Substitutions in a minibinder against gamma-glutamylcyclotransferase

The target is a gamma-glutamylcyclotransferase from Pseudomonadota.

Target sequence: MKYYFAYGSNLDVDRLEKERLNKGGIYSVSRGLGRLDGYELVFNKPSAYFPGAGAANIQPNTAAHIFGTLNLMPQAGFDILDIYENVETQQYEQLEVDVVDMSTHTTVKAITYISLKHNVDGLKPRTGYMNHILAGADVLPAAYIDYLKSLPVMPD

Starting binder sequence: EDEEDDEDLDEEDDEEESEEQREIDLEIIRALIEFAKAGRGAAIVFGNGKPAQIGRFNSLESLAKVVRKAPLPRRFRRRLLRRIREELA

Backbone model:
């Protein structure tokens, strides 16, 4: 079992669990609040379908932190997520990170996904994409949700 | 001892199960039991053709309540409830 740290559209429990993991017979054990220090949220992964639209990504910033969900799952869960993250074509790749589990105040090792090969500055998420991120409101701090709502979006 | 959902118990799951899926299920069940015994707040999430449901628990008893209501595969549910009962004994 390893932790998965979700910070993008997989914050939406329907998208992560119902539409992806459960279809492969995988159930995550946890849905806790995690804090990832030393990274900032950006939308610099270009959409293949909507010119000018960006998907969520992270990049190093020693002065920043982001919030996300911690999801404990077997290796088979990551095999499924690798498909949706297009790891085979290097759209995203796995990154091992240290995440603060906000329920225990301890650091855990987690796997997240980062895009390093296709970054384009100045992109915006589409409204529907951002709504997947905002669906993390069951776990994410209210102030962080307010911050996400303040970010510019591209109309659907 | 609490009876399980009689409808679930009356119907045998005759779906073919791979050895790989069995090992995955047991690994997940072990983790659920460990969280429940530790008293650490956790969740199991499931969406079997429905909007995803978040079953939060912090004990073996609350895990059992979540599992009884969840739209889980019958074999998985049966194994998990059996393990919970063994731990409570």
């Amino acid at each position: 079992m390893k932790y998965y740290f979700a910070y993008g559209s997989n914050l939406d429990v329907d998208r992560l669990e119902k539409e992806r993991l459960n279809k492969g017979g995988i159930y995550s054990v946890s849905r806790g609040l995690g804090r990832l220090d030393g990274y900032e949220l950006v939308f610099n992964k270009p959409s293949a379908y909507f010119p000018g639209a960006g998907a969520a990504n992270i990049q190093p910033n020693t002065a920043a932190h982001i919030f996300g969900t911690l999801n404990l799952m077997p290796q088979a869960g990551f095999d499924i997520l690798d498909i949706y993250e297009n790891v085979e074509t290097q759209q995203y790749e796995q990154l091992e990170v240290d995440v603060v589990d906000m329920s225990t105040h301890t650091t855990v090792k987690a796997i997240t996904y980062i895009s390093l090969k296709h970054n384009v500055d100045g992109l915006k998420p589409r409204t529907g994409y951002m709504n997947h991120i905002l669906a993390g409101a069951d776990v994410l701090p209210a102030a962080y949700i307010d911050y996400l709502k303040s970010l510019p979006v591209m109309p659907d | 001892e609490d009876e399980e959902d009689d409808e679930d118990l009356d119907e045998e799951d005759d779906e073919e199960e791979s050895e790989e899926q069995r090992e995955i299920d047991l690994e997940i069940i072990r983790a659920l039991i460990e969280f429940a015994k530790a008293g650490r707040g956790a969740a199991i999430v499931f969406g079997n053709g429905k909007p995803a449901q978040i079953g939060r628990f912090n004990s073996l008893e609350s895990l059992a309540k979540v599992v009884r209501k969840a739209p889980l595969p019958r074999r998985f549910r049966r194994r998990l409830l059996r393990r919970i009962r063994e731990e409570l004994a």

Every structure and every effect on binding described here is computed, not measured.

Mutant 1. The substitution Ala52 to Val enlarges a binder loop residue that rests against target Val13 and Asp14 and makes a backbone hydrogen bond to Asp14. It is predicted to impair binding relative to the starting design. Valine keeps both neighbors and reaches target Lys18, but the hydrogen bond is lost, perhaps because the larger side chain holds the loop backbone away.

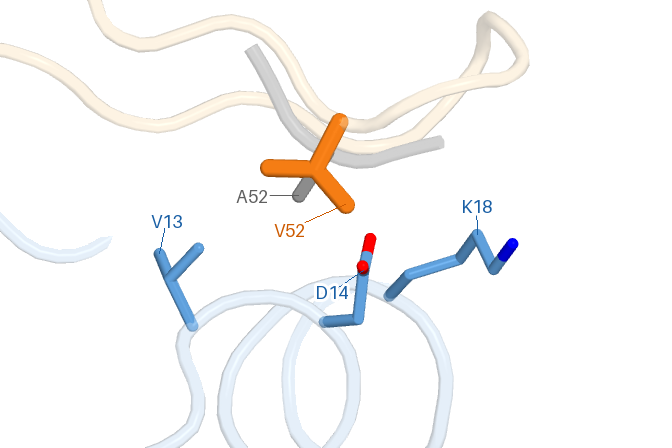
Ala52 to Val, with the old side chain in gray, the new one in orange and target Val13, Asp14 and Lys18 in blue. Here and below, any dashes link polar atoms that lie close in one sampled model; some don't hold up in repeat predictions, and the text doesn't count them.

Mutant 2. Ala43 to Pro alters the binder's first strand where its backbone hydrogen-bonds to that of target Ser30. The calculation disfavors the mutant. Proline only grazes target Val29, Ser30 and Arg31, and binder Ile54 leaves target Val13, although binder Gly49 gains a backbone hydrogen bond to target Lys18. With its constrained ring and no amide hydrogen, proline probably disrupts the backbone pairing.

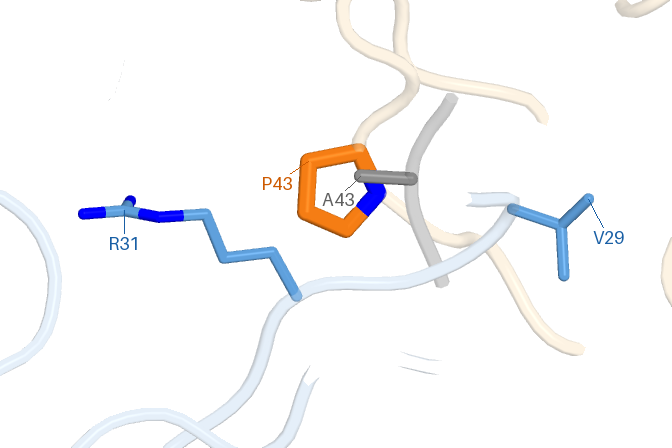
Ala43 to Pro, beside target Val29 and Arg31.

Mutant 3. Ile54 to His replaces a residue of the binder's second strand that lies against target Val13 and Arg31. This mutant is inferior by the score. Histidine makes only marginal contact with those residues and target Asp138, suggesting that a flat, polar ring fits here less well than an aliphatic side chain.

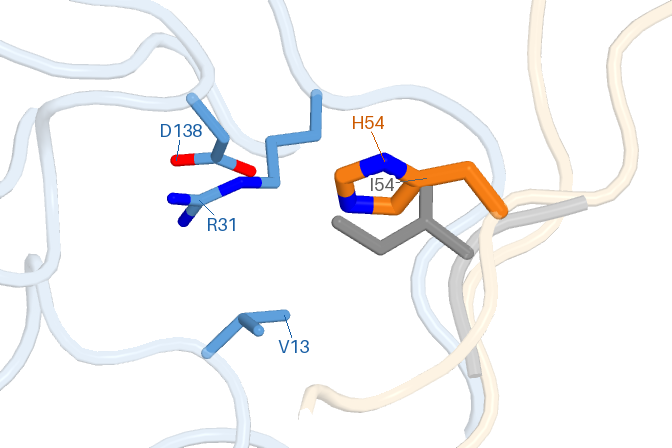
Ile54 to His, with target Val13, Arg31 and Asp138.

Mutant 4. Gly47 to His adds a side chain to a binder loop residue whose backbone hydrogen-bonds to target Asn22. The change is computed to be unfavorable. Histidine lies against target Lys18 and Asn22, but the hydrogen bond disappears. Glycine may permit a backbone geometry that is worth more than the added packing.

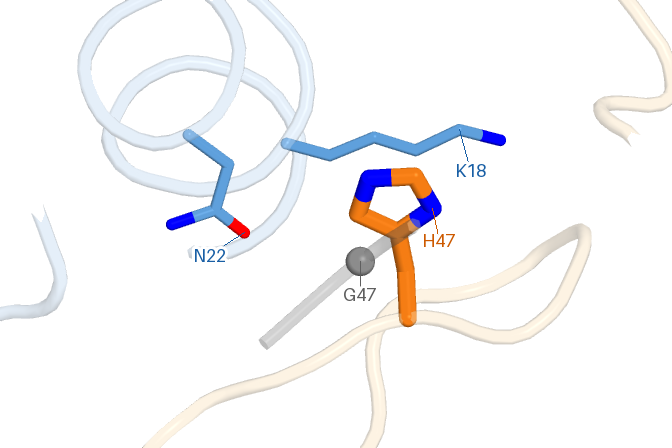
Gly47 to His, near target Lys18 and Asn22.

Mutant 5. Ala52 to Phe places an aromatic ring at the binder position that meets target Val13 and Asp14. It is predicted to impair binding severely. Phenylalanine merely brushes Asp14, the backbone hydrogen bond is gone, and binder Ile54 also loses Val13, while binder Glu27 gains contact with target Pro74. As with valine, the likely cause is a lack of room.

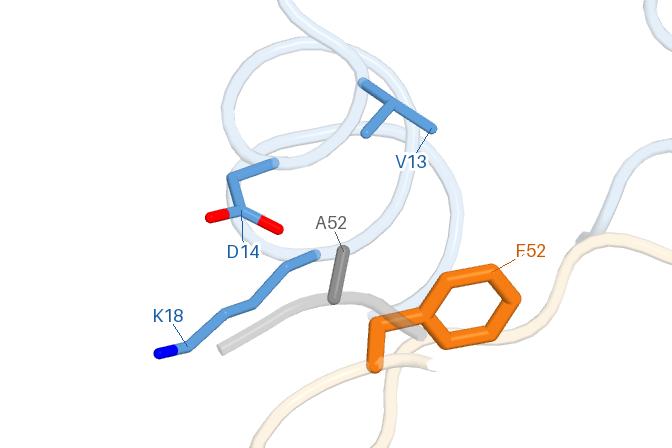
Ala52 to Phe, with target Val13, Asp14 and Lys18.

Mutant 6. Ile24 to Tyr changes a residue of the binder's second helix that sits against target Ile26 and Ala76. The mutant is strongly disfavored by the calculation. The binder can no longer be placed reliably on the target, so its contacts cannot be read. A long phenolic side chain may be too large for this nonpolar patch.

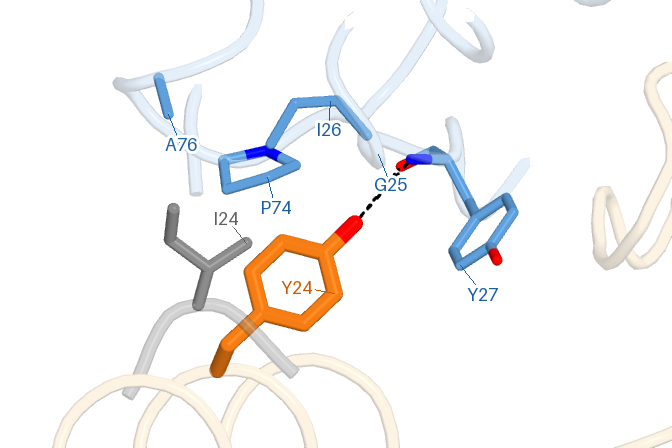
Ile24 to Tyr, with target Gly25, Ile26, Tyr27, Pro74 and Ala76.

Mutant 7. Lys50 to Gly removes a binder loop side chain at a position in only faint contact with target Lys18. The substitution is predicted to improve binding, and this mutant replaces the starting design as the running best. Gly50 makes a backbone hydrogen bond to Lys18. Glycine's flexibility probably lets the loop reach this partner, and removing a positive charge near another lysine may also help.

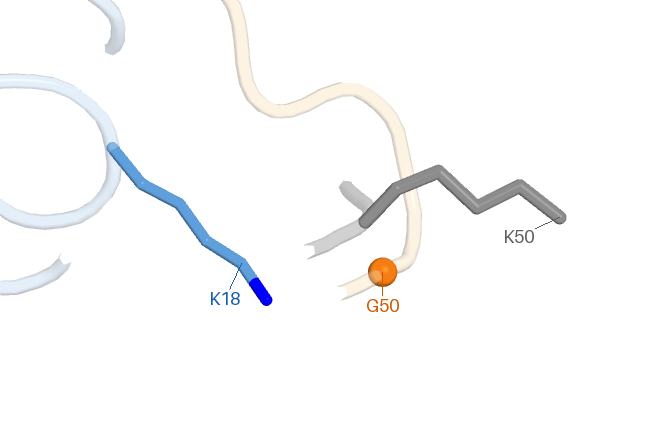
Lys50 to Gly, next to target Lys18.

Mutant 8. Glu27 to Leu is combined with Arg40 to Ser. In the running best, binder Glu27 lies against target Met1 and hydrogen-bonds to its backbone, while binder Arg40 forms a salt bridge from a loop to target Asp101. The pair is far inferior by the score. No dependable bound arrangement emerges. Neither replacement can reproduce the original polar interaction, a plausible cause, but their separate effects are unknown.

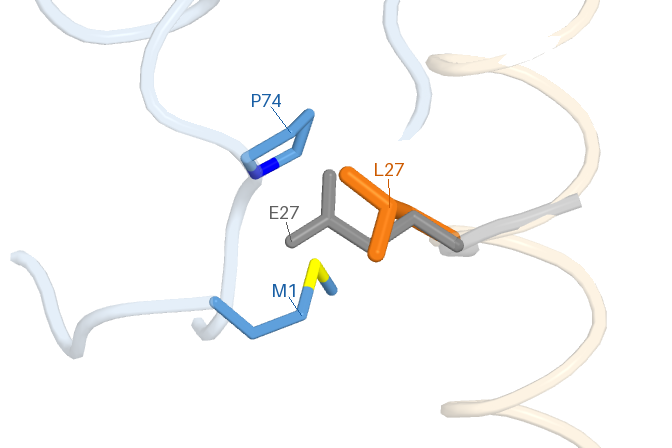
Glu27 to Leu, with the mutant laid onto the earlier design's pose near target Met1 and Pro74.

Mutant 9. Ile44 to Lys puts a charge on the binder's first strand, where isoleucine rests on target Tyr27. It is computed to be highly unfavorable. The binder's position on the target becomes uncertain, leaving no contacts to interpret. One possibility is that the strand needs a branched, nonpolar residue here to stay seated against the aromatic ring.

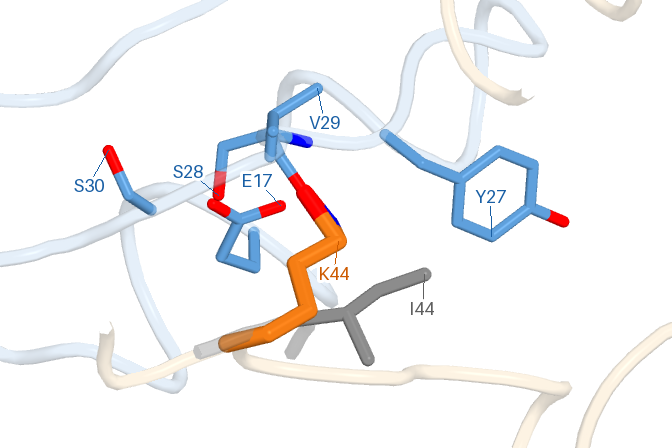
Ile44 to Lys, with target Glu17, Tyr27, Ser28, Val29 and Ser30.

Mutant 10. Glu16 to Asp, in the binder's first helix, accompanies Gly55 to Phe, in its second strand. Neither original residue touches the target consistently. The calculation favors the mutant, and both substitutions join Gly50 in the running best. The new residues also lack lasting target contacts, and binder Leu72 loses its packing against target Tyr27, so the contacts do not explain the gain. Phenylalanine generally suits a strand better than glycine, but neither substitution is tested alone.

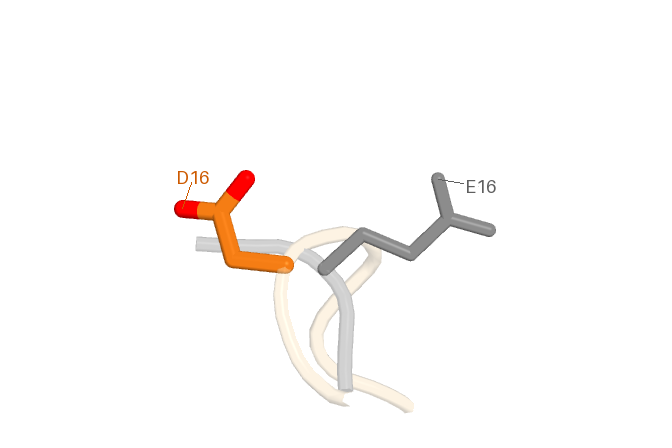
Glu16 to Asp, with no target residue close enough to be drawn.

Mutant 11. Phe35 to His is paired with Ala43 to Ser. Binder Phe35, in the second helix, covers target Val29 and Ser30 in the running best, and binder Ala43 pairs with the Ser30 backbone. Together the changes are predicted to impair binding greatly. His35 only skims target Val29 and Leu72, and Ser43 bonds to the backbone of Val29 instead. The salt bridges to target Asp101 and Asp138 both break. Weaker nonpolar packing, altered strand pairing or both could be responsible.

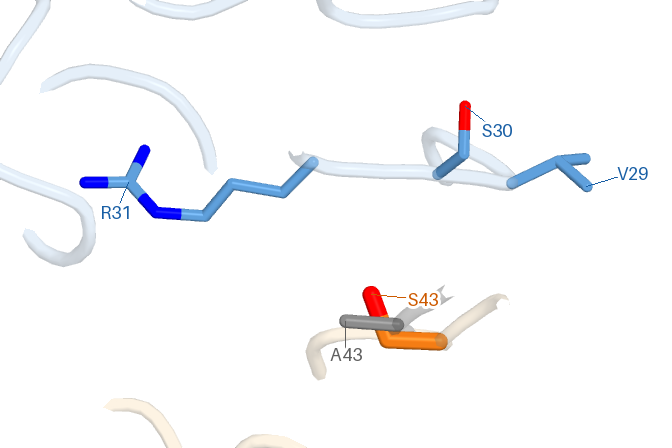
Ala43 to Ser, alongside target Val29, Ser30 and Arg31.

Mutant 12. Phe46 to Val shrinks a residue of the binder's first strand that contacts target Tyr27. The mutant is superior by the score and becomes the running best. Valine retains the contact, binder Asn48 gains a hydrogen bond to Tyr27, and binder Leu72 returns to the same residue. Binder Ile54 also settles against target Arg31. The smaller, strand-favoring side chain seems to let its neighbors close around the tyrosine.

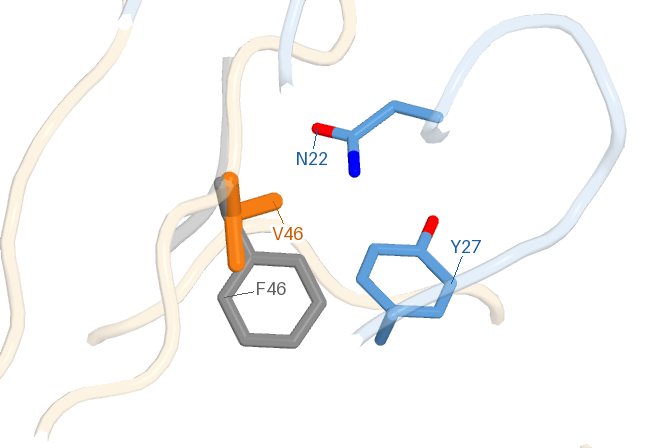
Phe46 to Val, with target Asn22 and Tyr27.

Mutant 13. Ile44 to His and Gly50 to Asn alter the binder residues that respectively rest on target Tyr27 and hydrogen-bond to target Lys18. The calculation heavily disfavors the combination. The binder shifts, with His44 lying against target Ser30 and Arg31 and bonding to the Arg31 backbone, while Asn50 scarcely reaches Lys18. Despite some new packing elsewhere, binder Ala43 loses its pairing with Ser30, and binder Val45 leaves target Val13 and Glu17. The first strand appears to be displaced, though either substitution could contribute.

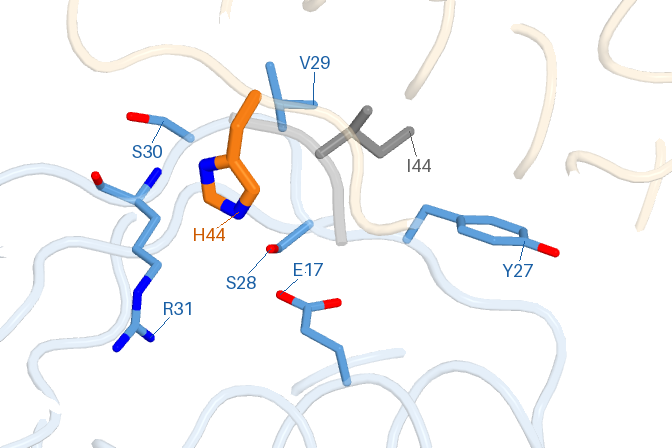
Ile44 to His, with target Glu17 and the stretch from Tyr27 to Arg31.

Mutant 14. Arg56 to Thr replaces a residue of the binder's second strand that forms a salt bridge with target Asp138 while lying near the like charge of target Arg31. The substitution is computed to be unfavorable. Threonine has no persistent target contact, and binder Ile54 loses Arg31, although binder Phe35 gains target Ser30. The salt bridge apparently outweighs the nearby repulsion.

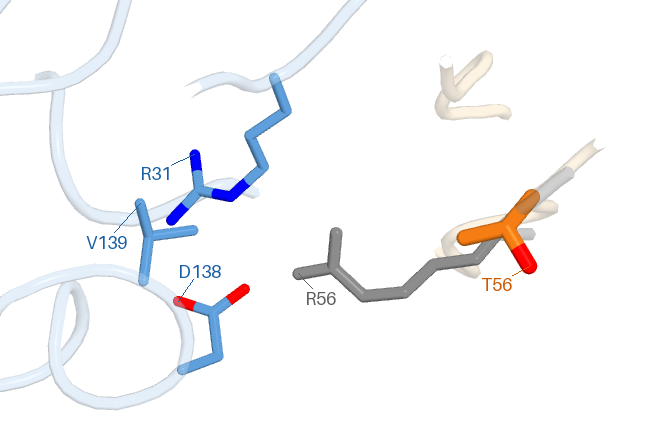
Arg56 to Thr, with target Arg31, Asp138 and Val139.

Mutant 15. Ile28 to Ala is made together with Ala52 to Asn. Binder Ile28, in the second helix, contacts target Tyr27 and Pro74, and binder Ala52 sits against target Val13 and Asp14. The mutant is markedly inferior by the score. Ala28 makes only glancing contacts, and Asn52 makes no stable ones. Binder Ile44 and Asn48 lose Tyr27, and binder Phe35 loses target Val29. Too little bulk at position 28 and too much at position 52 may both contribute.

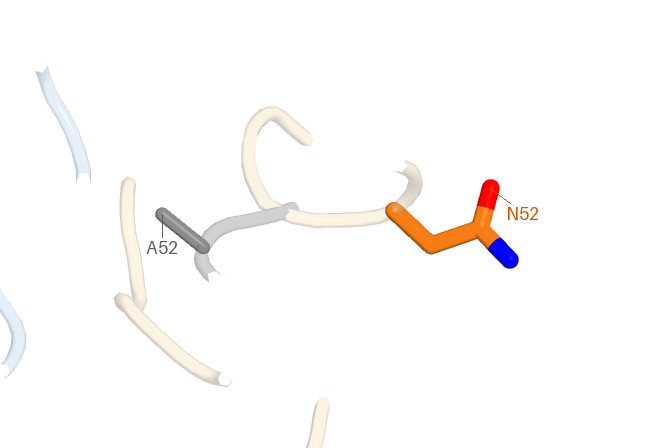
Ala52 to Asn, with the old binder laid onto the new pose and no target residue near enough to be drawn.

Mutant 16. Val45 to Ser and Arg56 to Gln change both binder strands, where Val45 contacts target Val13 and Glu17 and Arg56 pairs with target Asp138. They are predicted to impair binding. Serine keeps Glu17 but loses Val13, and glutamine finds no steady partner. The missing salt bridge echoes the threonine mutant and probably accounts for some of the cost, but the share due to serine cannot be separated.

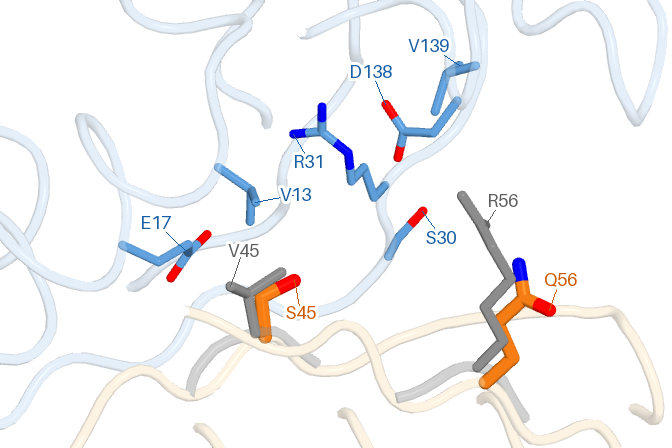
Val45 to Ser and Arg56 to Gln, with target Val13, Glu17, Ser30, Arg31, Asp138 and Val139.

Mutant 17. Ala52 to Lys brings a long, positive side chain to the binder loop position that touches target Val13 and hydrogen-bonds to target Asp14. It is computed to be very unfavorable. Lysine forms no salt bridge with Asp14 or any other lasting contact. Binder Leu72 loses target Tyr27, while binder Arg56 gains a hydrogen bond to the backbone of target Arg31. As with the other replacements here, size seems to be the obstacle.

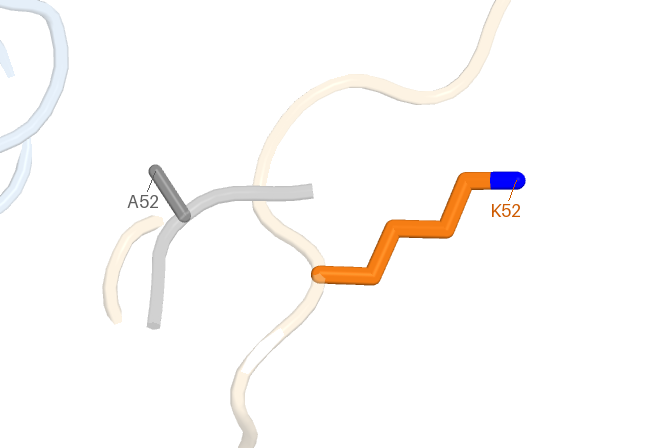
Ala52 to Lys, with the old binder laid onto the new pose and no target residue within drawing range.

The best design overall is mutant 12, which carries Glu16 to Asp, Phe46 to Val, Lys50 to Gly and Gly55 to Phe. It is far superior to the starting design by the score, and its interface is predicted with confidence.

Final binder sequence: EDEEDDEDLDEEDDEDESEEQREIDLEIIRALIEFAKAGRGAAIVVGNGGPAQIFRFNSLESLAKVVRKAPLPRRFRRRLLRRIREELA

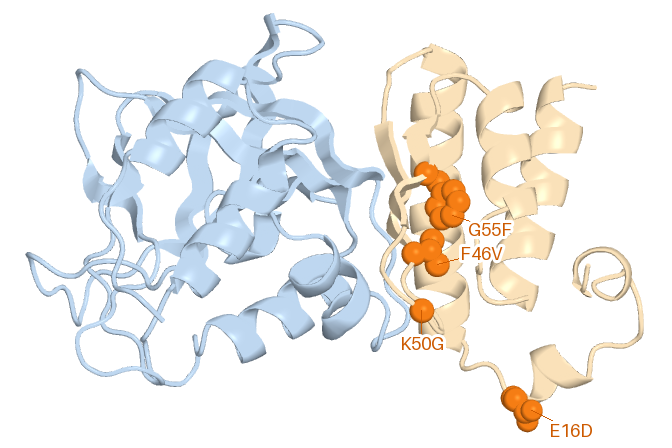
The whole final complex, with the target in pale blue, the binder in pale orange and the side chains that differ from the start as orange spheres.

Against this target, the predictions favor a binder strand that pairs with the target Ser30 backbone through Ala43 and continues with branched, nonpolar side chains. Binder Ile44 and Val46 meet target Tyr27, supported by binder Asn48, Leu72 and Pro73, and valine is preferred to phenylalanine at position 46. Binder Val45 and Ile54 cover target Val13. Along the binder's second helix, the nonpolar Ile24, Ile28, Leu32 and Phe35 lie on a surface formed by target Ile26, Tyr27, Val29, Leu72, Pro74 and Ala76.

In the loop between the binder's strands, the predictions favor very small residues: Gly47, Gly50 and Ala52 make backbone hydrogen bonds to target Asn22, Lys18 and Asp14, respectively. They also favor arginine at binder position 56, opposite target Asp138. Binder Glu27 and Arg40, which engage target Met1 and Asp101, appear worth keeping, although they are tested only together. Binder Asp16 and Phe55 are likewise favored only as a pair, with no steady target contact.

The changes to avoid, by these calculations, are added bulk at binder positions 47 and 52, tyrosine at 24, proline at 43, polar or charged replacements for the isoleucines at 44 and 54, and loss of the salt bridge at 56.